# Fitting a nanobody to riboflavin synthase

A tyrosine stands out from a β-strand, with an isoleucine and a histidine on the strand nearby. That is the landmark of our site on bacterial riboflavin synthase, the enzyme that completes the synthesis of vitamin B2. Every structure and outcome here comes from a prediction model, and real binding may differ.

Here is the target: MDKIFTGVVQGTALILKIEENNDHLIHIVQFPEELLTGLAIGDSVSYNGCCLTVAAIDNSHVGFYLFTDTLLKTALGRLAAGDKVNIERVAA

And here is our starting nanobody: QVQLQESGGGLVQPGGSLRLSCIASGRTLDDSIMGWFRQVPGKERTFVSGIGLASGDTYYVNSVKGRFTISRDRAKNTVYLQMNSLKPEDTAVYYCAAMQISLASHYWGQGTQVTVSS

This is the structural model for those sequences.
């Protein structure tokens, strides 16, 4: 029986917008097409080395929640719109 | 401004069922993803299930597939989570959430406690 190989897809994505709530952030991020294929809401991705869950997808725009614990333990809170982030995930 | 209000939590025995509701008030959410996250004390909120309000597409974390069903009633601006075959590990505060990418906006409810106790 042939093995099925699952690859890791990686690349950079562009932060389009950051919105702040009292206790967390939302990032709207533009993904290149190779990172979008097979991506679903609820999937986990590596986001500058931190595991985040895809909360929304609209065409090439992907939304993430960044909760307080994540912001306290990482440098993600220093990111701004216009910054690029490294994305890594399992390919479909 | 959108406000989300959850209801339907409670105490249930293992194997039991609960139905959570989340009503949204305020502006139209047609391009939004609505859904549910849950939080165990001392940990971050984690994704449970989501539904595209326009598309009707549904999404589930693997641990709840086949047991939980998300649905929507667009006329009532309401999302439902039917939770069947509940297990003690489903015990958490369940938060309704909405994210509208076009406006870079998001909203949370206040949370509803679900406790599954043997």
């Amino acid at each position: 029986m042939d093995k099925i190989f699952t690859g890791v897809v990686q690349g950079t994505a562009l932060i389009l917008k950051i919105e702040e709530n009292n206790d967390h952030l939302i990032h709207i991020v533009q993904f290149p097409e190779e990172l979008l294929t097979g991506l679903a809401i609820g999937d986990s991705v590596s986001y500058n080395g931190c595991c985040l869950t895809v909360a929304a997808i609209d065409n090439s725009h992907v939304g993430f929640y960044l909760f307080t614990d994540t912001l306290l333990k990482t440098a993600l809170g220093r990111l701004a719109a216009g910054d690029k982030v490294n994305i890594e995930r399992v390919a479909a | 401004q959108v406000q989300l209000q959850e209801s339907g939590g409670g105490l249930v025995q293992p194997g039991g069922s609960l139905r959570l509701s989340c009503i949204a008030s305020g502006r139209t959410l047609d391009d939004s993803i609505m859904g549910w996250f849950r939080q165990v004390p001392g940990k971050e909120r984690t994704f449970v299930s989501g539904i595209g309000l326009a598309s009707g597409d549904t999404y589930y974390v693997n641990s709840v597939k086949g047991r939980f069903t998300i649905s929507r009633d667009r006329a009532k601006n309401t999302v439902y989570l039917q939770m069947n075959s509940l297990k003690p590990e489903d015990t958490a505060v369940y938060y309704c959430a909405a994210m509208q990418i076009s406006l870079a906006s998001h909203y949370w409810g206040q949370g509803t406690q679900v406790t599954v106790s043997s």

We number each chain sequentially, without an antibody numbering scheme. The binder's CDR3 loop lies across the target's strands, around that tyrosine, Y65, while its framework meets the target's I41 and F67. Each candidate makes one or more swaps in the working design, the best so far, and is compared with it.

## 1. H106->M

H106->M renders the binder far less potent in the prediction. This CDR3 histidine rests against the target's H24, I26 and Y65 and hydrogen-bonds to N21 and H24. With methionine, the model cannot place the binder reliably. A plausible reason is that methionine offers greasy surface but cannot replace those polar links.

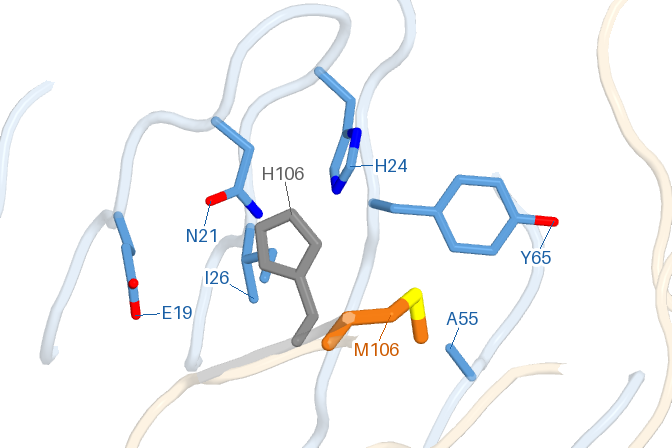
H106->M near the target's N21, H24, I26 and Y65, with the old side chain gray, the new one orange and target residues blue. In every panel, a dashed line is a polar contact in that particular model; some don't hold up in repeat predictions, and the text doesn't count them.

## 2. S105->K

For S105->K, the direction of predicted binding is upward. The CDR3 serine has no lasting contact, while lysine just reaches the target's E19 and I26. The backbone of the binder's H106 gains a hydrogen bond to E19, though H106 and W108 lose theirs to H24. A positive charge near a glutamate may be what helps. We carry K105 forward.

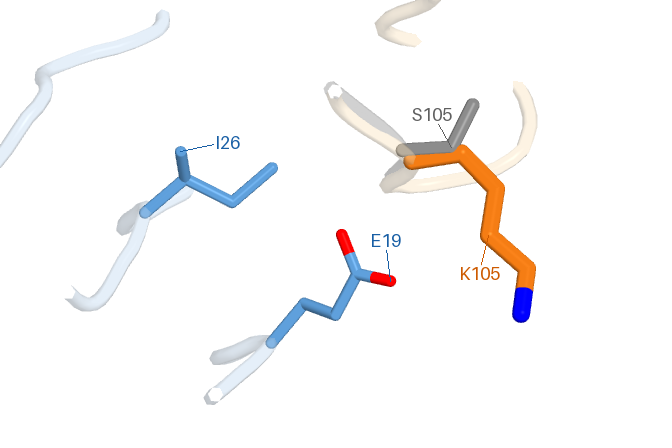
S105->K beside the target's E19 and I26.

## 3. I101->Y

Now, when it comes to I101->Y, predicted binding gets much worse. This CDR3 isoleucine nestles among the target's I28, A56, I57, D58, H61 and V62. With tyrosine, no dependable complex emerges. The niche probably suits a compact hydrocarbon and lacks room for a long ring with a polar tip.

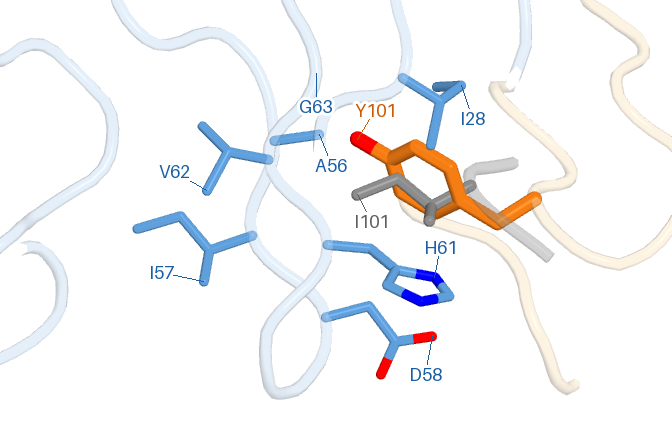
I101->Y among the target's I28, A56, I57, D58, H61 and V62.

## 4. A97->W

In the A97->W variant, the modelled bond with the target is far weaker than in the working design. Alanine, at the base of CDR3, only grazes the target's Y65. Tryptophan leaves the docking uncertain, perhaps because its bulk crowds that tyrosine or the binder's own loop.

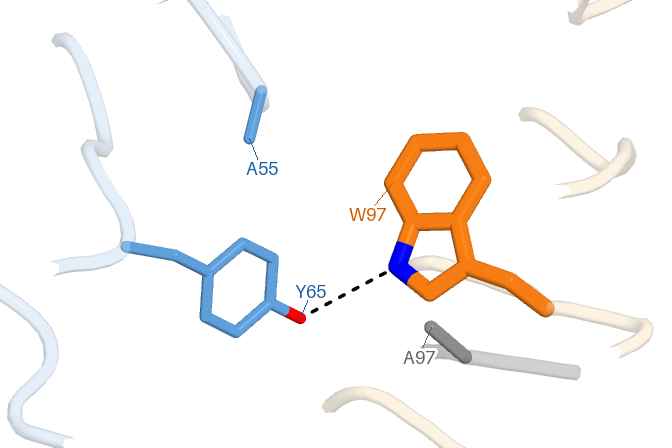
A97->W near the target's A55 and Y65.

## 5. L103->E

L103->E makes the binder more potent, the model predicts. Neither residue at this CDR3 position holds a contact with the target. Nearby, the binder's H106 moves its backbone hydrogen bond from the target's E19 to N21 and settles against N21. Glutamate may suit an exposed position and shift the loop, but that is an inference. E103 joins K105 in the working design.

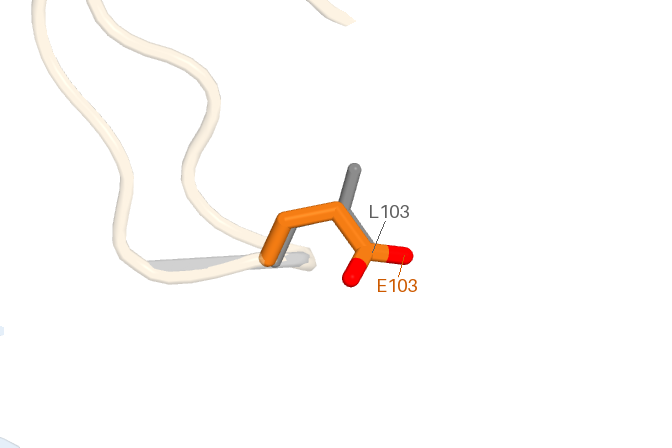
L103->E, with no target residue close enough to be drawn.

## 6. G52->K

For G52->K, predicted binding moves neither clearly up nor down. The CDR2 glycine makes no regular contact, and lysine adds a hydrogen bond to the backbone of the target's I57. Why no gain? Perhaps pinning down a flexible side chain costs as much as the bond returns. We keep glycine.

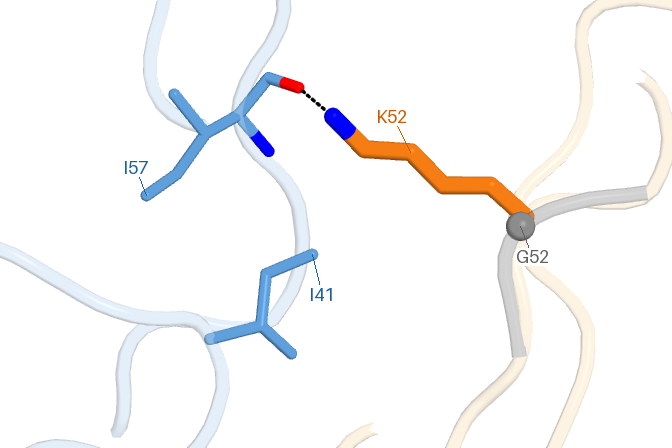
G52->K near the target's I41 and I57.

## 7. A104->K

When we come to A104->K, predicted binding falls sharply. This CDR3 alanine sits against the target's K17, and after the swap the model finds no convincing arrangement. We are probably forcing a long side chain into a tight spot, and putting one positive charge beside another.

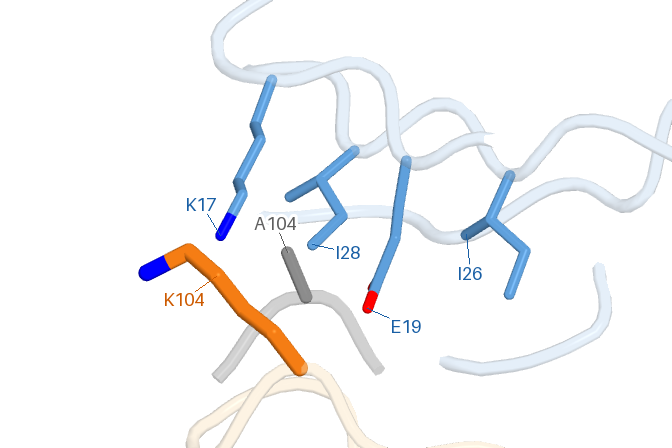
A104->K near the target's K17, E19, I26 and I28.

## 8. S102->T

In the S102->T variant, the computed bond is much weaker than in the working design. The CDR3 serine has no stable target contact, and threonine merely brushes D58. Meanwhile the binder's H106 loses its hold on the target's N21, and framework F37 lets go of F67. Threonine's branch may distort the loop, so that one methyl group is felt far away.

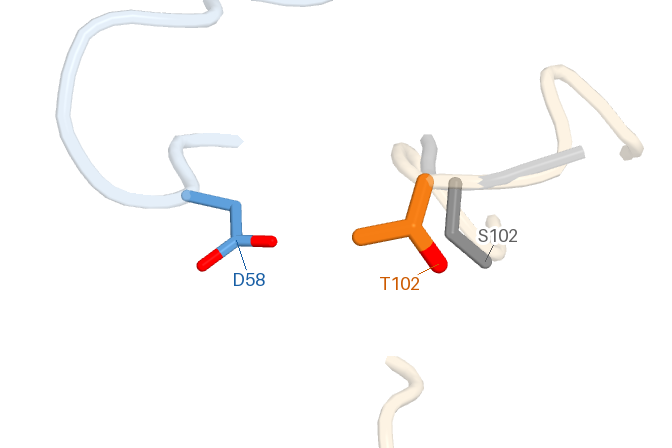
S102->T beside the target's D58.

## 9. H106->K

H106->K leaves the binder far less potent by prediction. The histidine now hydrogen-bonds to the target's E19, links to N21 through its backbone, and lies against I26 and Y65. With lysine, the binder has no well-defined placement, despite the nearby acid. Like methionine, lysine may be too long and flexible for this spot.

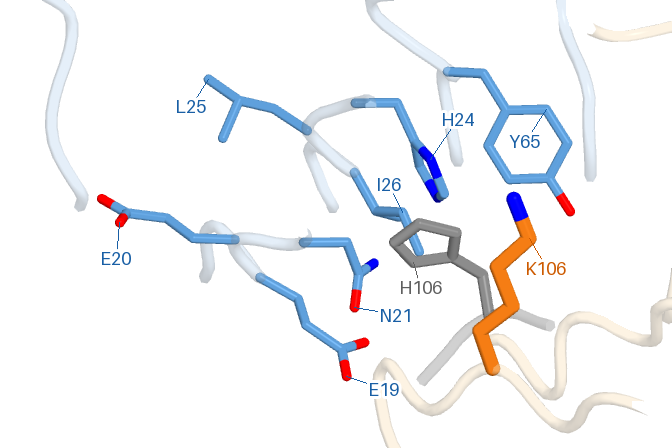
H106->K near the target's E19, N21, H24, I26 and Y65.

## 10. M99->T

With M99->T, predicted binding heads steeply downward. This CDR3 methionine stretches over the target's I26, A56, G63 and Y65, and threonine yields no trustworthy complex. Alanine and glycine leave a low, nonpolar floor on the strands, which a short, polar side chain presumably cannot cover.

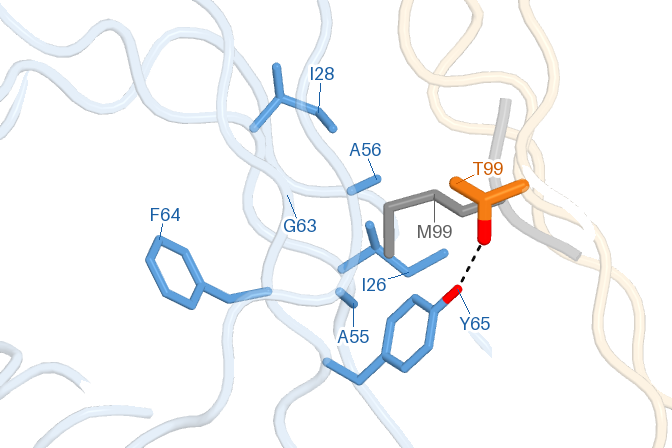
M99->T near the target's I26, A55, A56, G63 and Y65.

## 11. S102->R/H106->Y

Now, for S102->R/H106->Y, predicted binding gets much worse. In CDR3, arginine replaces a serine that has no firm contact, and tyrosine replaces the histidine lying by the target's E19, N21, I26 and Y65. The model cannot settle on a complex. Both swaps add bulk at sensitive positions, so we cannot say which is responsible.

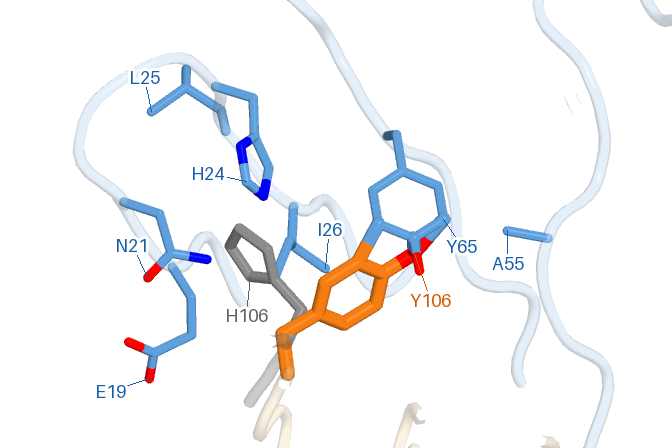
H106->Y near the target's E19, N21, H24, I26 and Y65.

## 12. Y59->D

In the Y59->D variant, the expected bond is far weaker than in the working design. This CDR2 tyrosine leans on the target's I41, a loop residue also touched by the binder's I33 and F47. Aspartate leaves the binder's position in doubt. Losing the tyrosine and bringing a charge to this nonpolar cluster may both hurt.

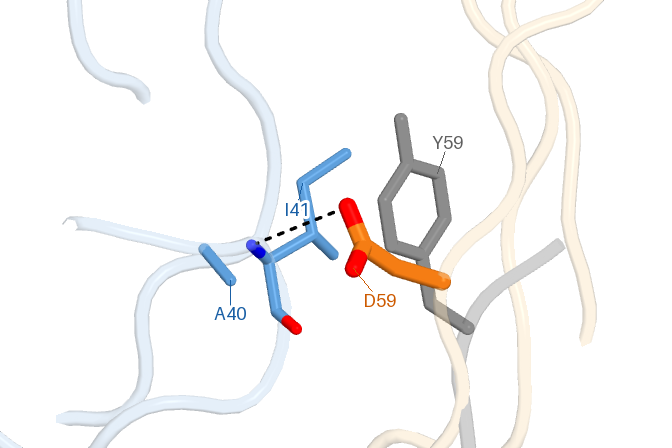
Y59->D beside the target's A40 and I41.

## 13. Y59->K/A98->Y

Y59->K/A98->Y renders the binder much less potent in the model. Lysine removes the ring that meets the target's I41. Tyrosine enlarges a CDR3 alanine whose backbone hydrogen-bonds to the target's Y65. No reliable docking results, and either swap could be the cause.

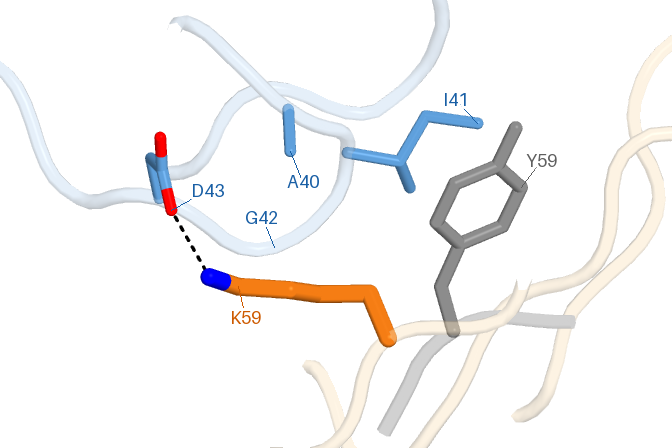
Y59->K near the target's A40, I41, G42 and D43.

## 14. A98->F/H106->L

For A98->F/H106->L, the predicted direction is sharply downward. Phenylalanine adds a ring where the binder's backbone meets the target's Y65, and leucine removes the side chain that hydrogen-bonds to E19. The complex becomes too uncertain to read. Crowding and lost polarity are both plausible, and this pair cannot separate them.

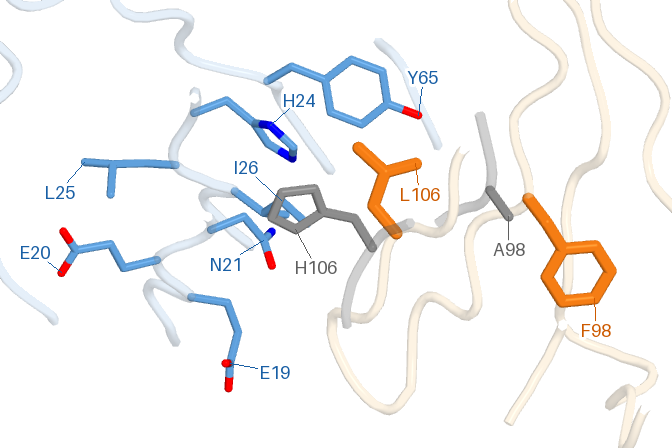
A98->F/H106->L near the target's E19, N21, H24, I26 and Y65.

## 15. I33->L/A97->E

When it comes to I33->L/A97->E, modelled binding gets far worse. The CDR1 isoleucine spans the target's I41 and A56, and the alanine just skims Y65. With both replaced, there is no credible placement. Leucine changes the shape of one contact while glutamate brings size and charge to the loop's base, and either might be costly.

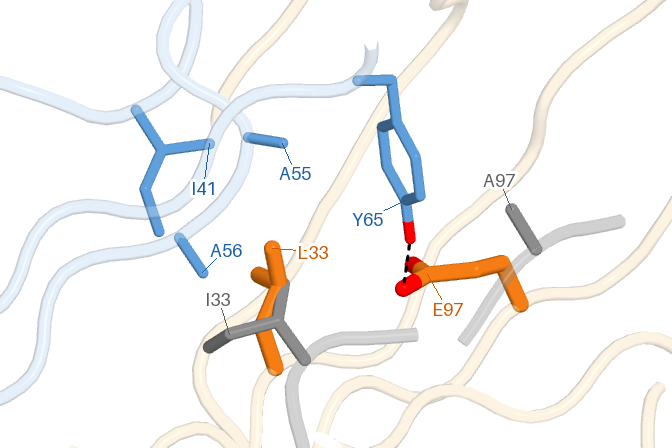
I33->L/A97->E near the target's I41, A55, A56 and Y65.

## 16. Y59->R/A104->T

In the Y59->R/A104->T variant, the predicted bond is much weaker than in the working design. Arginine replaces the tyrosine at the target's I41, and threonine enlarges the alanine against K17. The model reaches no firm arrangement. Each position has already resisted a different swap, so the blame stays open.

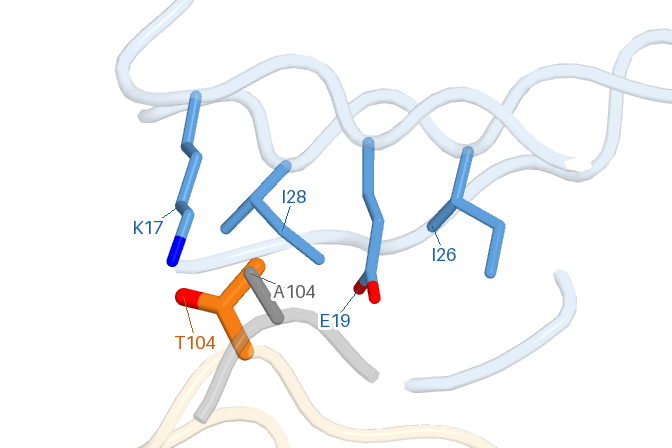
A104->T near the target's K17, E19, I26 and I28.

## 17. Y59->F

Y59->F makes the binder far less potent, according to the prediction. Phenylalanine still touches the target's I41. Elsewhere, the binder's R45 gains a salt bridge with D23, and its H106 and W108 gain hydrogen bonds to N21 and H24. Lost are the hydrogen bonds from its E44 to the T70 backbone and from its H106 backbone to N21.

These contacts do not explain so large a drop. The tyrosine's hydroxyl seems to matter, although it shows no hydrogen bond to the target.

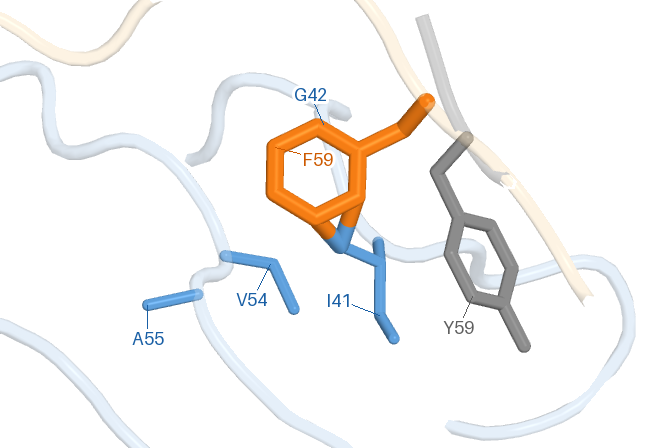
Y59->F near the target's I41, G42, V54 and A55.

## 18. Q100->N/H106->S

For Q100->N/H106->S, predicted binding goes up. Neither glutamine nor asparagine at CDR3 position 100 keeps a target contact. Serine gives up histidine's links to the target's E19 and N21, but hydrogen-bonds to H24 and stays against I26 and Y65. The binder's R45 also forms a salt bridge with D23, and its M99 reaches A55.

A small polar residue may let the loop sit more snugly, though neither swap can take the credit alone. We carry both forward.

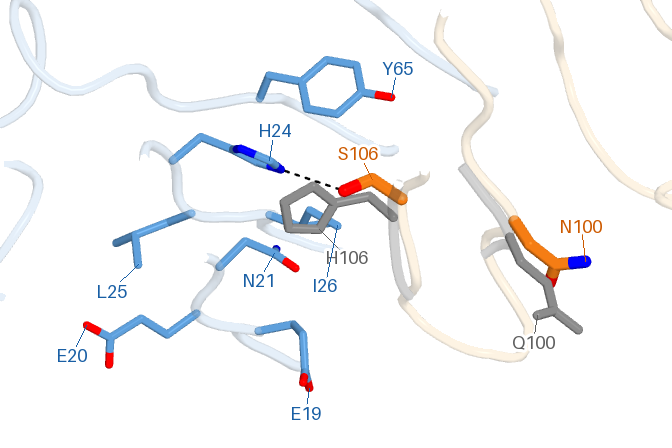
Q100->N/H106->S near the target's E19, N21, H24, I26 and Y65.

## 19. I33->T/S106->W

Now, with I33->T/S106->W, predicted binding gets much worse. Threonine keeps the target's I41 but loses A56. Tryptophan touches I26, A55 and Y65 but drops the hydrogen bond to H24. The binder's A98 and M99 also lose their links to Y65, and its F37 leaves F67. The large ring may pry the loop away, though threonine could contribute too.

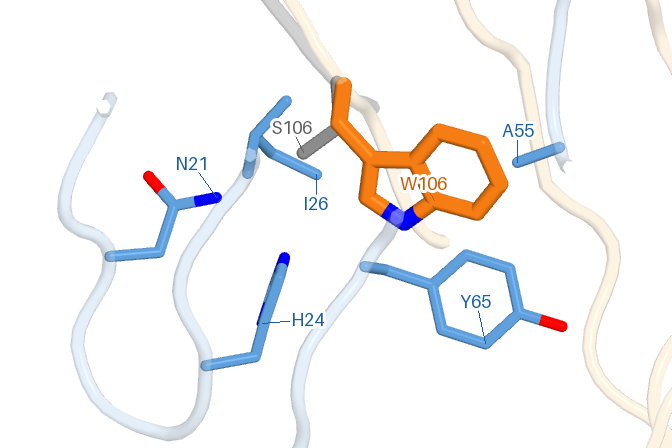
S106->W near the target's N21, H24, I26, A55 and Y65.

## What this target wants

Our best design is candidate 18, which carries Q100->N/L103->E/S105->K/H106->S. It is predicted to bind far better than the start, and the model is confident of its interface.

Its sequence is: QVQLQESGGGLVQPGGSLRLSCIASGRTLDDSIMGWFRQVPGKERTFVSGIGLASGDTYYVNSVKGRFTISRDRAKNTVYLQMNSLKPEDTAVYYCAAMNISEAKSYWGQGTQVTVSS

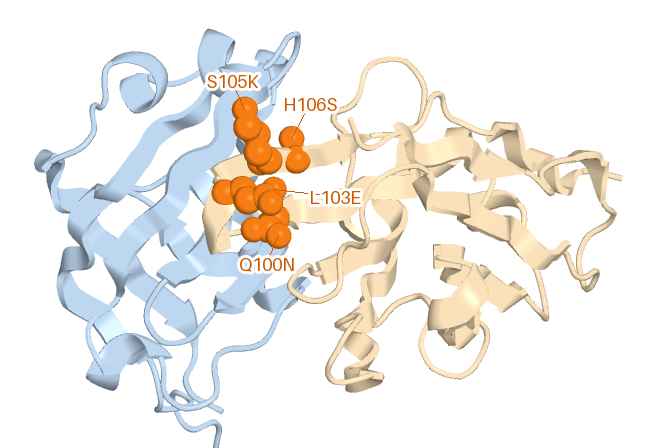
The final complex, with the target pale blue, the binder pale orange and the side chains that differ from the start shown as orange spheres.

The predictions favor a closely fitted, nonpolar center. In the binder, that means a long M99 over the target's I26, A55, A56, G63 and Y65, and a compact I101 in the niche by I28 and V62. They favor keeping I33, F47 and Y59, hydroxyl included, around the target's I41. The framework's F37 and W108 cover Y65 and F67, E44 hydrogen-bonds to T70, and R45 pairs with D23, though these residues and F47 are never swapped here.

At the edge, the predictions favor polar side chains on the binder: K105, which ends in a salt bridge with the target's E19, and an outward-facing E103. Position 106 does best with a modestly sized hydrogen-bonding residue, ideally serine alongside N100, within reach of the target's H24.

What they disfavor most often is added bulk. Binder positions 97, 102 and 104 are best left small, as probably is 98, whose backbone meets the target's Y65. Avoid long or greasy side chains at 106, a tyrosine at 101, a short polar residue at 99, and a positive charge facing the target's K17.